The target is 2-amino-4-hydroxy-6-hydroxymethyldihydropteridine pyrophosphokinase, an enzyme of folate biosynthesis, here from Alphaproteobacteria. The site is a largely helical patch of its surface, bordered by a loop and a strand.

Target sequence: MSLIALGSNLPGPGGSPRETVTAALEALPAQGIRVVACSAWYRSAPVPPSDQPWFVNGVARVAGPPDLTPADLLARLHAVEAAFGRRRDGTRNAARTLDLDLLDVEGRVLREGAPLLPHPRLTERAFVLLPLADVAPDWRHPVTGRSVSALIADLGPLTGIERMAADGKAPAS

The binder is a nanobody, numbered sequentially along its chain, and it starts from this sequence: QVQLQESGGGLVQAGGSLRLSCAASGNTSSISSMGWYRQAPGKEREFVAAIFRGGFTLYADSVKGRFTISRDNAKNTVYLQMNSLKPEDTAVYYCASGLQDYWGQGTQVTVSS

Here is the predicted structure of the unmutated complex.
């Protein structure tokens, strides 16, 4: 099981940040990455605080082809980012409309190179941990053994983040 | 379920144009986005273009500026207008739903030099 984070806070060629992360999710199969499950979307304030628009964030459980290395999976995520306009000509510092991060690849621990696994900052980020709990509530940090609920509790009070309404129909329970 | 049917492929000279169509039928209300993919012999399938709810579109770098995806919602049909075709555009072109739950059979595009 592999876990990726999606984020956007800038209008892209396709419109709103929500439309952008939704389109990115639907573009993953273009790179041979099958989407197994996706969290709700969350809105989050910029960290550190700034005048930038709020982010839309989510986490997806995905499966790549057999024998795909973490480095190859990361390269495919970068190809999706590039399709969303990452390849602006002119500067290394061009703004990005889409961020895709590897969080975990089958519990592997990679401490050097690219990618670092698990993602080194996932435990500090409510905008990662909350959607992670939606798609992998039983996930445990492969280094510390901490549960996702314990990691969320460690953040303390959660401000500047809210779960967005589902885009689907509400079922009768 | 959903059935996807491509048409419009064929043989064309370099610099020429083709328009591919993908007609969707069945339970089409469940489809929010449609994409075009292509696969040349001996190569991996690659993304070409996608159109999403609301008209948002994306293109692979290799086709940006030359190809245009569009949708006719009344006909449940997505089009790929391919201009300034190059020999490297030669491939079988497939349409698919956004999460690739549904695929067409593919249509051959051959660009001669």
């Amino acid at each position: 099981m592999s876990l990726i984070a999606l984020g956007s806070n800038l209008p892209g060629p396709g419109g709103s940040p929500r439309e952008t992360v939704t389109a990115a999710l639907e573009a993953l199969p273009a790179q041979g990455i099958r989407v197994v499950a996706c969290s709700a979307w969350y809105r989050s304030a910029p960290v550190p605080p700034s005048d930038q628009p709020w982010f839309v964030n989510g986490v997806a459980r995905v499966a790549g082809p057999p024998d795909l290395t973490p480095a190859d999976l990361l390269a495919r995520l970068h190809a999706v980012e590039a399709a969303f306009g990452r390849r602006r000509d002119g500067t290394r510092n061009a703004a990005r409309t889409l961020d895709l991060d590897l969080l975990d690849v089958e519990g592997r621990v990679l401490r050097e190179g690219a990618p670092l696994l698990p993602h080194p900052r996932l435990t500090e980020r409510a905008f990662v941990l909350l959607p992670l709990a939606d798609v992998a509530p039983d996930w445990r940090h492969p280094v510390t053994g901490r549960s996702v609920s314990a990691l969320i509790a460690d953040l303390g009070p959660l401000t500047g983040i809210e779960r967005m309404a589902a885009d689907g129909k509400a079922p009768a329970s | 379920q959903v059935q996807l049917q491509e048409s419009g492929g064929g043989l064309v000279q370099a610099g020429g144009s083709l328009r591919l169509s993908c007609a969707a039928s069945g339970n089409t209300s469940s489809i929010s986005s449609m994409g075009w993919y292509r696969q040349a012999p001996g190569k991996e399938r690659e993304f070409v273009a996608a159109i999403f709810r609301g008209g948002f579109t994306l293109y692979a770098d290799s086709v940006k500026g030359r190809f245009t995806i569009s949708r006719d919602n009344a006909k449940n049909t997505v089009y790929l207008q391919m201009n300034s075709l190059k020999p490297e555009d030669t491939a079988v072109y497939y349409c698919a739903s956004g999460l690739q739950d549904y695929w067409g059979q593919g249509t051959q595009v051959t660009v001669s030099s």

On the target, a helical stretch runs from Glu19 to Ala30, with Pro13 and Gly14 in the loop before it, Arg34 and Val35 in the strand after it, and Ala83 and Phe84 on another helix. The structures and binding outcomes here are all predictions, with no affinity measurements behind them. Each mutant is made from the best design so far, initially the starting nanobody, which the modelling cannot place on the target with confidence.

Changing glycine 98 to asparagine, in the nanobody's CDR3, is expected to give weaker binding than the starting design. The mutation adds a polar side chain and restricts a flexible piece of backbone, but neither design docks convincingly, so there are no contacts to explain the result.

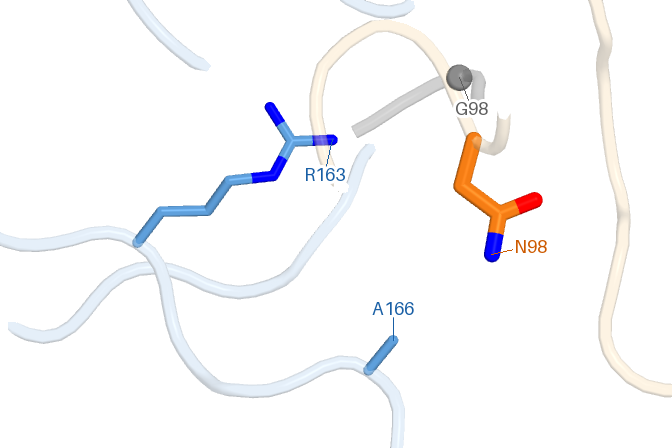
Glycine 98 to asparagine near target Arg163 and Ala166, with the old binder superposed on the new pose; close-ups show the old side chain in gray, the new one in orange and target residues in blue. In every panel, a dashed line is a polar contact in that particular model; a bond that most other predictions lack is treated as absent in the text.

With serine 33 to histidine in CDR1, the nanobody is predicted to bind worse. A small hydroxyl gives way to a bulkier ring, and the placement remains too uncertain to say why that matters.

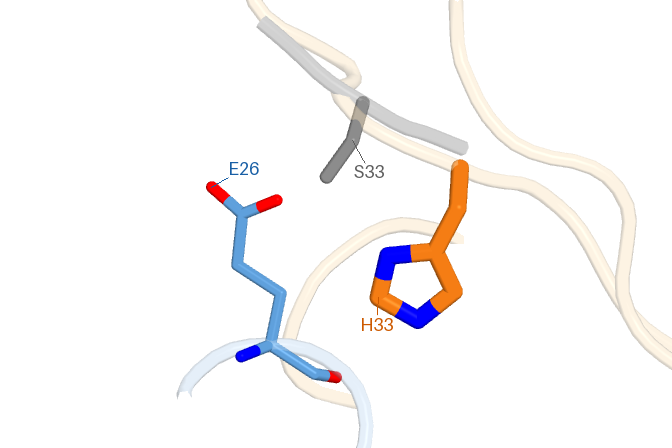
Serine 33 to histidine, shown with target Glu26.

A triple mutant combines serine 33 to arginine, leucine 58 to valine in CDR2, and glycine 98 to threonine. Against the starting design, the predicted advantage goes to the start. There is still no reliable complex, and we cannot divide the blame among the three.

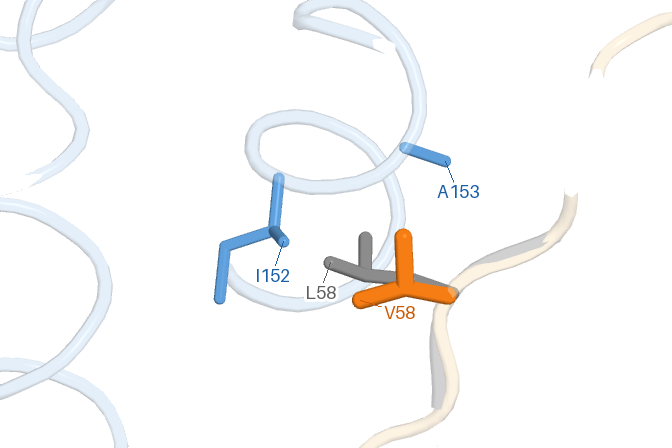
Leucine 58 to valine near target Ile152 and Ala153, with the old binder superposed on the new pose.

The mutant taking leucine 99 to arginine in CDR3 should, by the prediction, bind less tightly than the starting design. It trades a hydrophobic side chain for a charged one, again without a trustworthy pose to interpret.

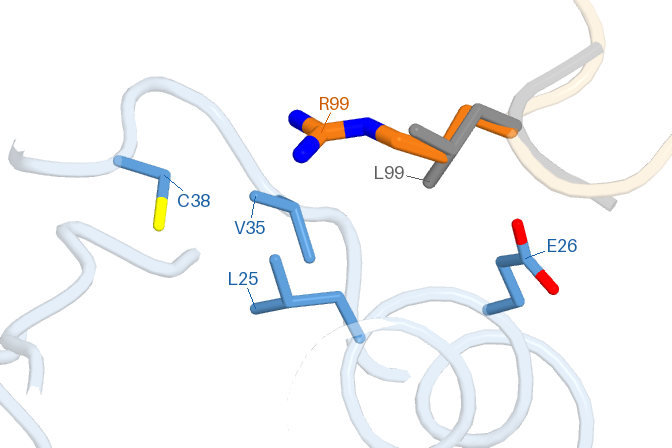
Leucine 99 to arginine near target Leu25, Glu26, Val35 and Cys38, with the old binder superposed on the new pose.

With phenylalanine 52 to isoleucine in CDR2, the nanobody is predicted to bind better, and this becomes the best design so far. We now have a credible complex, in which Ile52 rests against the target's Ala23 and Glu26. An alanine leaves little standing out from a helix, and a compact hydrophobic side chain may sit there more easily than a broad ring. Around it, the binder's Arg53 lies along target Glu19, Thr22 and Ala23, its Leu58 meets Ala27, and its Leu99 reaches Leu25, Glu26 and Val35.

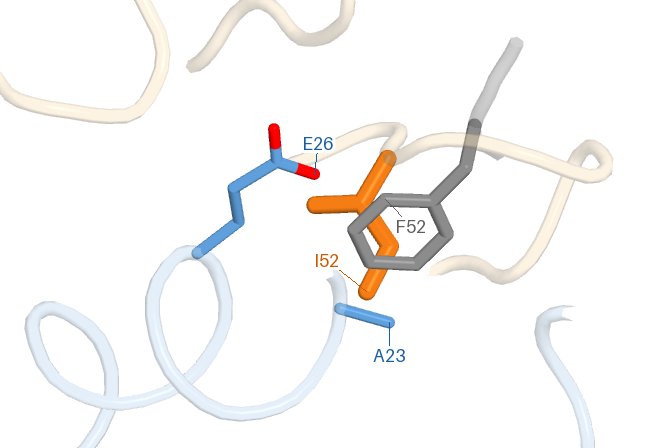
Phenylalanine 52 to isoleucine, shown with target Ala23 and Glu26.

Set leucine 99 to proline against this design, and the predicted advantage lies heavily with the leucine. The mutant no longer has a dependable pose. Proline probably cannot reach the hydrophobic surface of target Leu25 and Val35, and it constrains the CDR3 backbone as well. The earlier arginine would also have been a poor match for that surface.

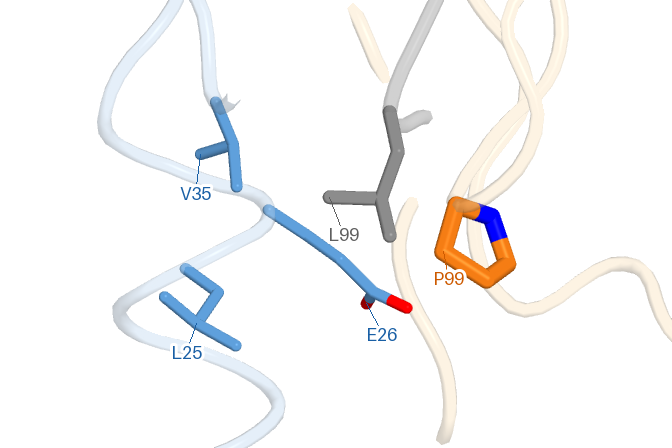
Leucine 99 to proline near target Leu25, Glu26 and Val35, with the mutant superposed on the earlier design's pose.

Together, arginine 53 to serine, leucine 58 to phenylalanine and leucine 99 to glutamine are expected to bind much less tightly than the best design so far. The docking becomes uncertain. Serine is too short to cover what Arg53 did along the target helix, phenylalanine adds bulk over target Ala27, and glutamine brings a polar amide to Leu25 and Val35. Any of these could contribute.

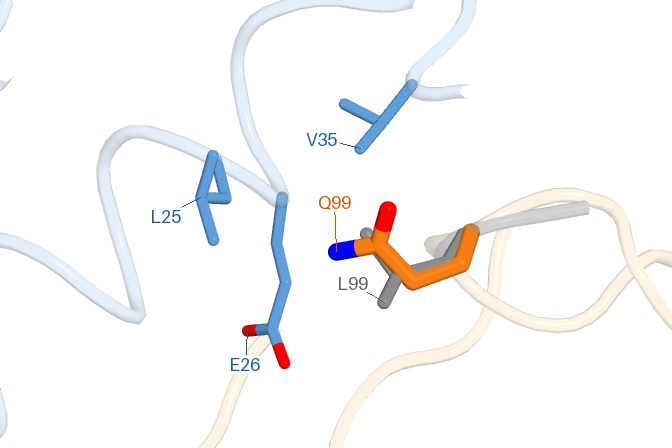
Leucine 99 to glutamine near target Leu25, Glu26 and Val35, with the mutant superposed on the earlier design's pose.

The mutant with isoleucine 52 to arginine is predicted to bind far worse, and it cannot be placed reliably. Target Glu26 might look like an invitation for a positive charge, but the isoleucine lies against it and Ala23 without any charge pairing. The position seems to need a compact nonpolar group.

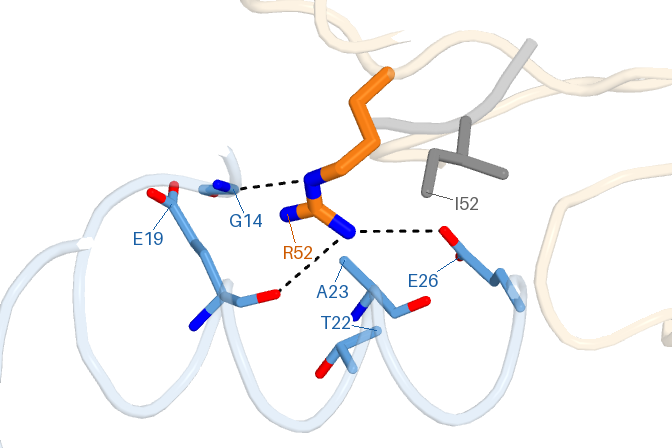
Isoleucine 52 to arginine, shown with target Gly14, Glu19, Thr22, Ala23 and Glu26.

For isoleucine 52 to aspartate, the computed comparison strongly favors the best design so far. Again the defined pose disappears. A carboxylate would be costly to bury against target Ala23 and could repel Glu26. Since both charges fare badly, the loss of hydrophobic packing is the simpler common explanation.

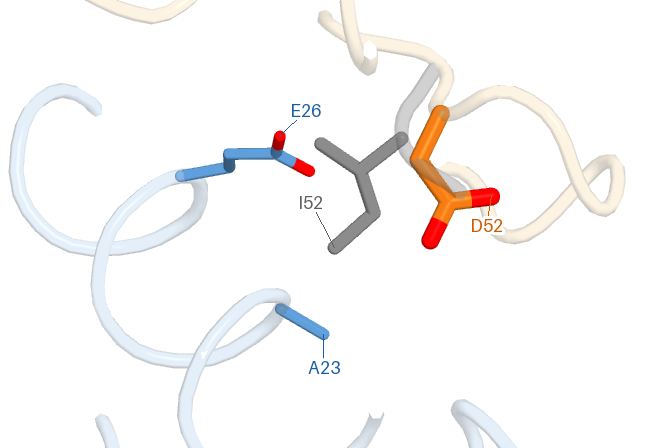
Isoleucine 52 to aspartate near target Ala23 and Glu26, with the mutant superposed on the earlier design's pose.

Changing phenylalanine 56 to leucine in CDR2 is expected to give much tighter binding, and it is carried forward alongside Ile52. The leucine touches the same target residues as the ring did: Pro13, Ala83 and Phe84. The differences lie elsewhere, as the binder's Ile52 gains contact with Ala27 and its Arg53 forms a salt bridge with Glu19, while its Ser32 loses a hydrogen bond to Glu26. My reading is that the smaller side chain still satisfies this hydrophobic patch and lets CDR2 settle more comfortably against the helix.

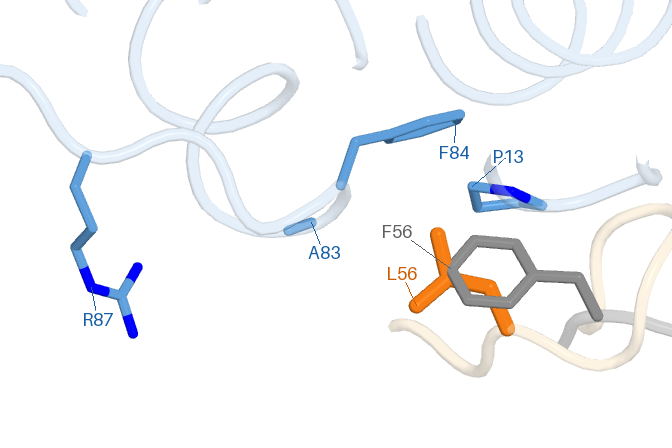
Phenylalanine 56 to leucine, shown with target Pro13, Ala83, Phe84 and Arg87.

With glutamine 100 to tyrosine in CDR3, the nanobody is predicted to bind far worse. The glutamine lay against target Pro29, whereas the mutant has no well-defined position on the target. Aromatic rings often sit well on proline, so the contacts offer no clear reason for the loss.

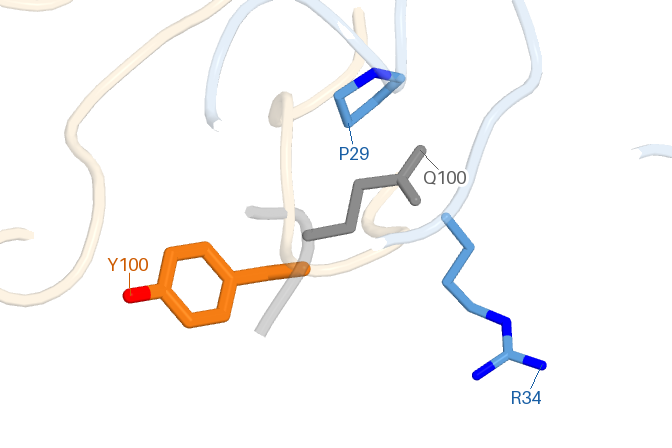
Glutamine 100 to tyrosine, shown with target Pro29 and Arg34.

Another mutant joins serine 32 to leucine in CDR1 with arginine 53 to glutamine and glutamine 100 to leucine. The predicted advantage stays with the best design so far. Leu32 only grazes target Thr22 and Glu26, much as the serine grazed Glu26, and Leu100 keeps the contact with Pro29. The larger change is at binder position 53. Arginine made salt bridges to target Glu19 and Glu26 and lay over Thr22 and Ala23, albeit near the like charge of Lys169. Glutamine rests against Glu19 and hydrogen-bonds to the Gly14 backbone. Losing the charge pairs is a plausible cause, though this mutant does not isolate it.

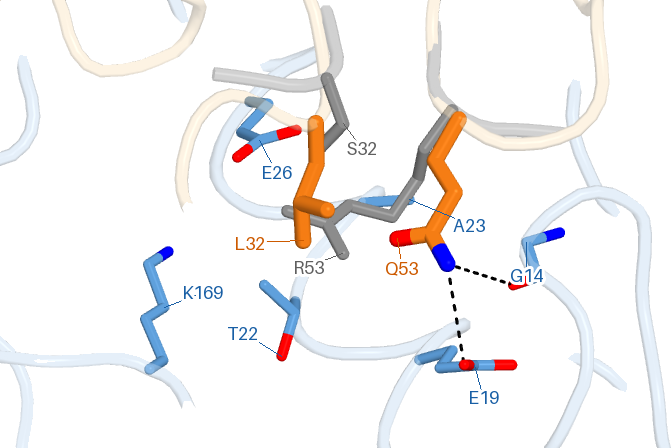
Arginine 53 to glutamine and serine 32 to leucine, shown with target Gly14, Glu19, Thr22, Ala23, Glu26 and Lys169.

The combination of isoleucine 52 to valine, glycine 54 to alanine in CDR2, and leucine 99 to isoleucine is expected to bind much less tightly. Conservative as the mutations look, the complex loses its definition. Valine has less reach toward target Ala23, Glu26 and Ala27, alanine adds a methyl where glycine skimmed Pro13 and Gly14, and isoleucine presents a different shape to Leu25 and Glu26. Shape appears to matter along with hydrophobicity, although we cannot say at which position.

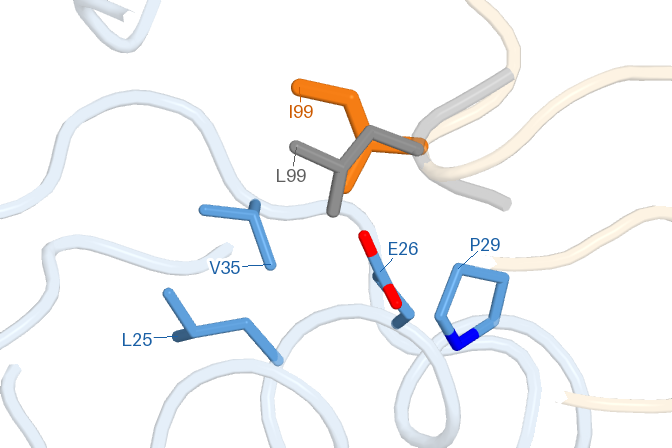
Leucine 99 to isoleucine near target Leu25, Glu26, Pro29 and Val35, with the mutant superposed on the earlier design's pose.

With serine 32 to methionine, arginine 53 to lysine and glycine 98 to serine, the nanobody is predicted to bind far worse. No convincing pose remains. Lysine keeps the charge but lacks the broad guanidinium group that engaged target Glu19 and Glu26. The other two mutations add bulk where the binder just brushed Glu26 and, at position 98, Pro29, so crowding is also possible.

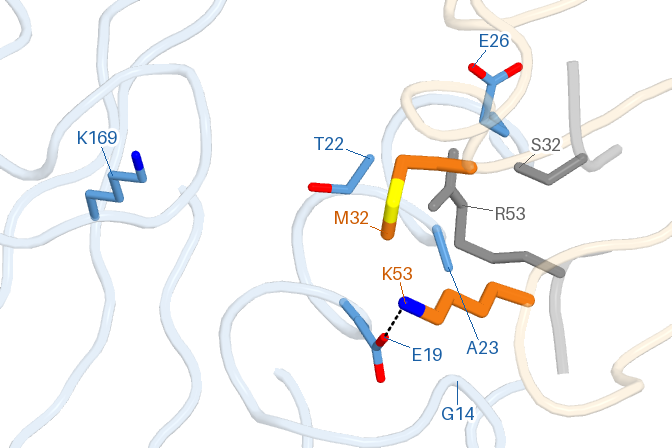
Arginine 53 to lysine and serine 32 to methionine, shown with target Gly14, Glu19, Thr22, Ala23, Glu26 and Lys169.

For leucine 58 to phenylalanine on its own, the prediction favors the best design so far. The ring keeps the leucine's contacts with target Ala27 and Ala30 and adds Ala83. However, the binder's Ile52 exchanges Ala27 for Phe84, its Arg53 loses the Glu19 salt bridge, and its Gln100 leaves Pro29. The extra bulk seems to buy local contact by unsettling the rest of the interface.

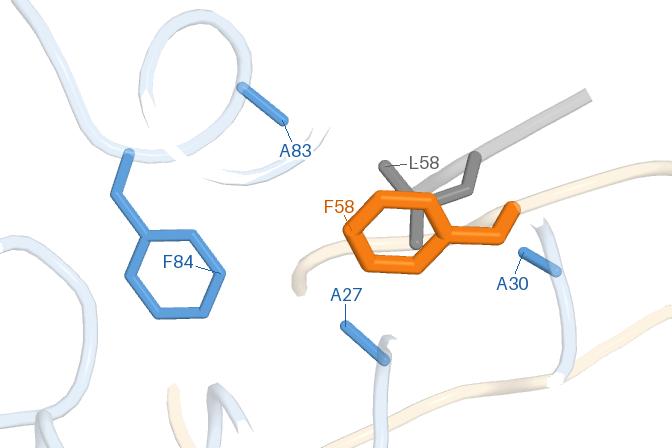
Leucine 58 to phenylalanine, shown with target Ala27, Ala30, Ala83 and Phe84.

The mutant carrying serine 32 to isoleucine, glutamine 100 to tyrosine and aspartate 101 to lysine in CDR3 is expected to bind more tightly, and all three mutations are kept. The pose shifts. Where serine hardly reached target Glu26, Ile32 lies across Glu19, Thr22 and Ala23, and the binder's Arg53 gives up the latter two. Position 100 leaves Pro29, with the tyrosine resting on target Val35 and hydrogen-bonding to its backbone. Binder position 101 makes no consistent contact before or after.

The nanobody's framework Phe47 now meets Pro29, and its Ile52 trades Ala27 for Pro13 and Phe84. Tyr100 alone was strongly unfavorable in the prediction, so it seems to depend on one or both companions, perhaps through the shifted pose. No single mutation can take the credit.

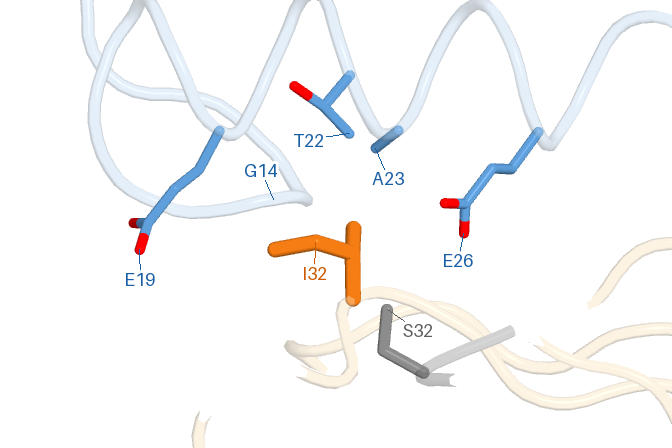
Serine 32 to isoleucine, shown with target Gly14, Glu19, Thr22, Ala23 and Glu26.

With glycine 98 to tyrosine, the nanobody is predicted to bind worse. The glycine had only marginal contact with target Glu26, and the tyrosine hydrogen-bonds to it through its own backbone. But the binder's Tyr100 loses both its packing and its hydrogen bond at Val35. Every mutant replacing Gly98 has fared worse, which suggests that CDR3 needs the small size or flexibility of glycine here.

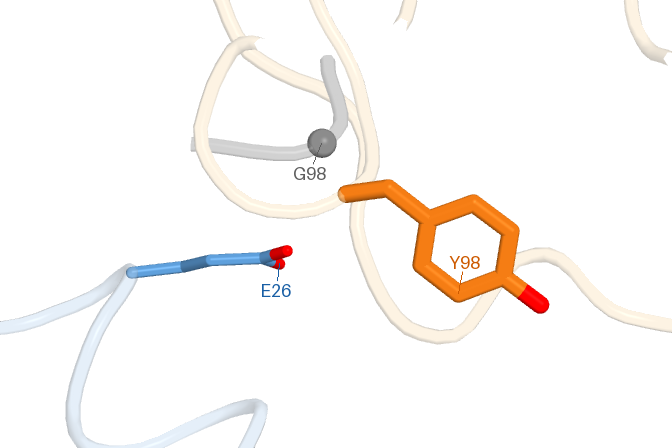
Glycine 98 to tyrosine, shown with target Glu26.

The best design overall therefore carries Ile32, Ile52, Leu56, Tyr100 and Lys101. It has a confidently modelled interface and is predicted to bind far better than the start.

Final sequence: QVQLQESGGGLVQAGGSLRLSCAASGNTSSIISMGWYRQAPGKEREFVAAIIRGGLTLYADSVKGRFTISRDNAKNTVYLQMNSLKPEDTAVYYCASGLYKYWGQGTQVTVSS

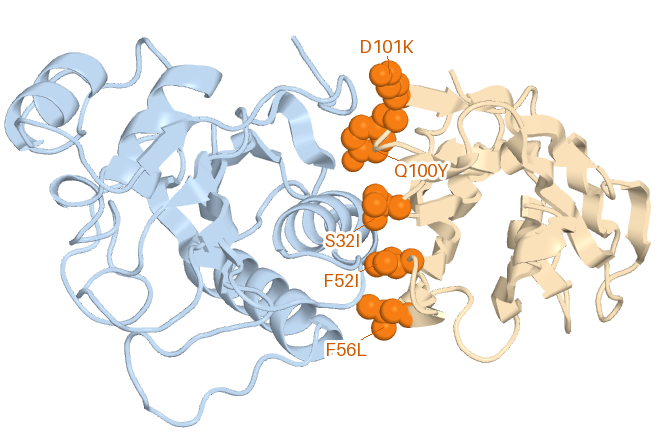
The whole final complex, with the target in pale blue, the binder in pale orange and side chains that differ from the start as orange spheres.

For this target, the predictions favor medium-sized aliphatic side chains spread over the helix and its flanks. The binder's Ile52 covers target Pro13, Ala23 and Phe84, Leu56 covers Pro13, Ala83 and Phe84, Leu58 sits on Ala27, and Leu99 spans Leu25, Glu26 and Val35. Its Phe47 adds an aromatic contact at Pro29 and Ala30. The target's glutamates take polar partners, with binder Ser33 hydrogen-bonding to Glu26 and Arg53 pairing with Glu19 while also bonding to the Gly14 backbone. Ile32 on the helix and Tyr100 at Val35 are supported only as a set with Lys101.

On the binder, the predictions argue against phenylalanine at 52, 56 or 58, either charge at 52, histidine at 33, proline or arginine at 99, any of the replacements tried for Gly98, and Tyr100 introduced alone. Arg53 also looks worth keeping, although it was only ever replaced alongside other mutations.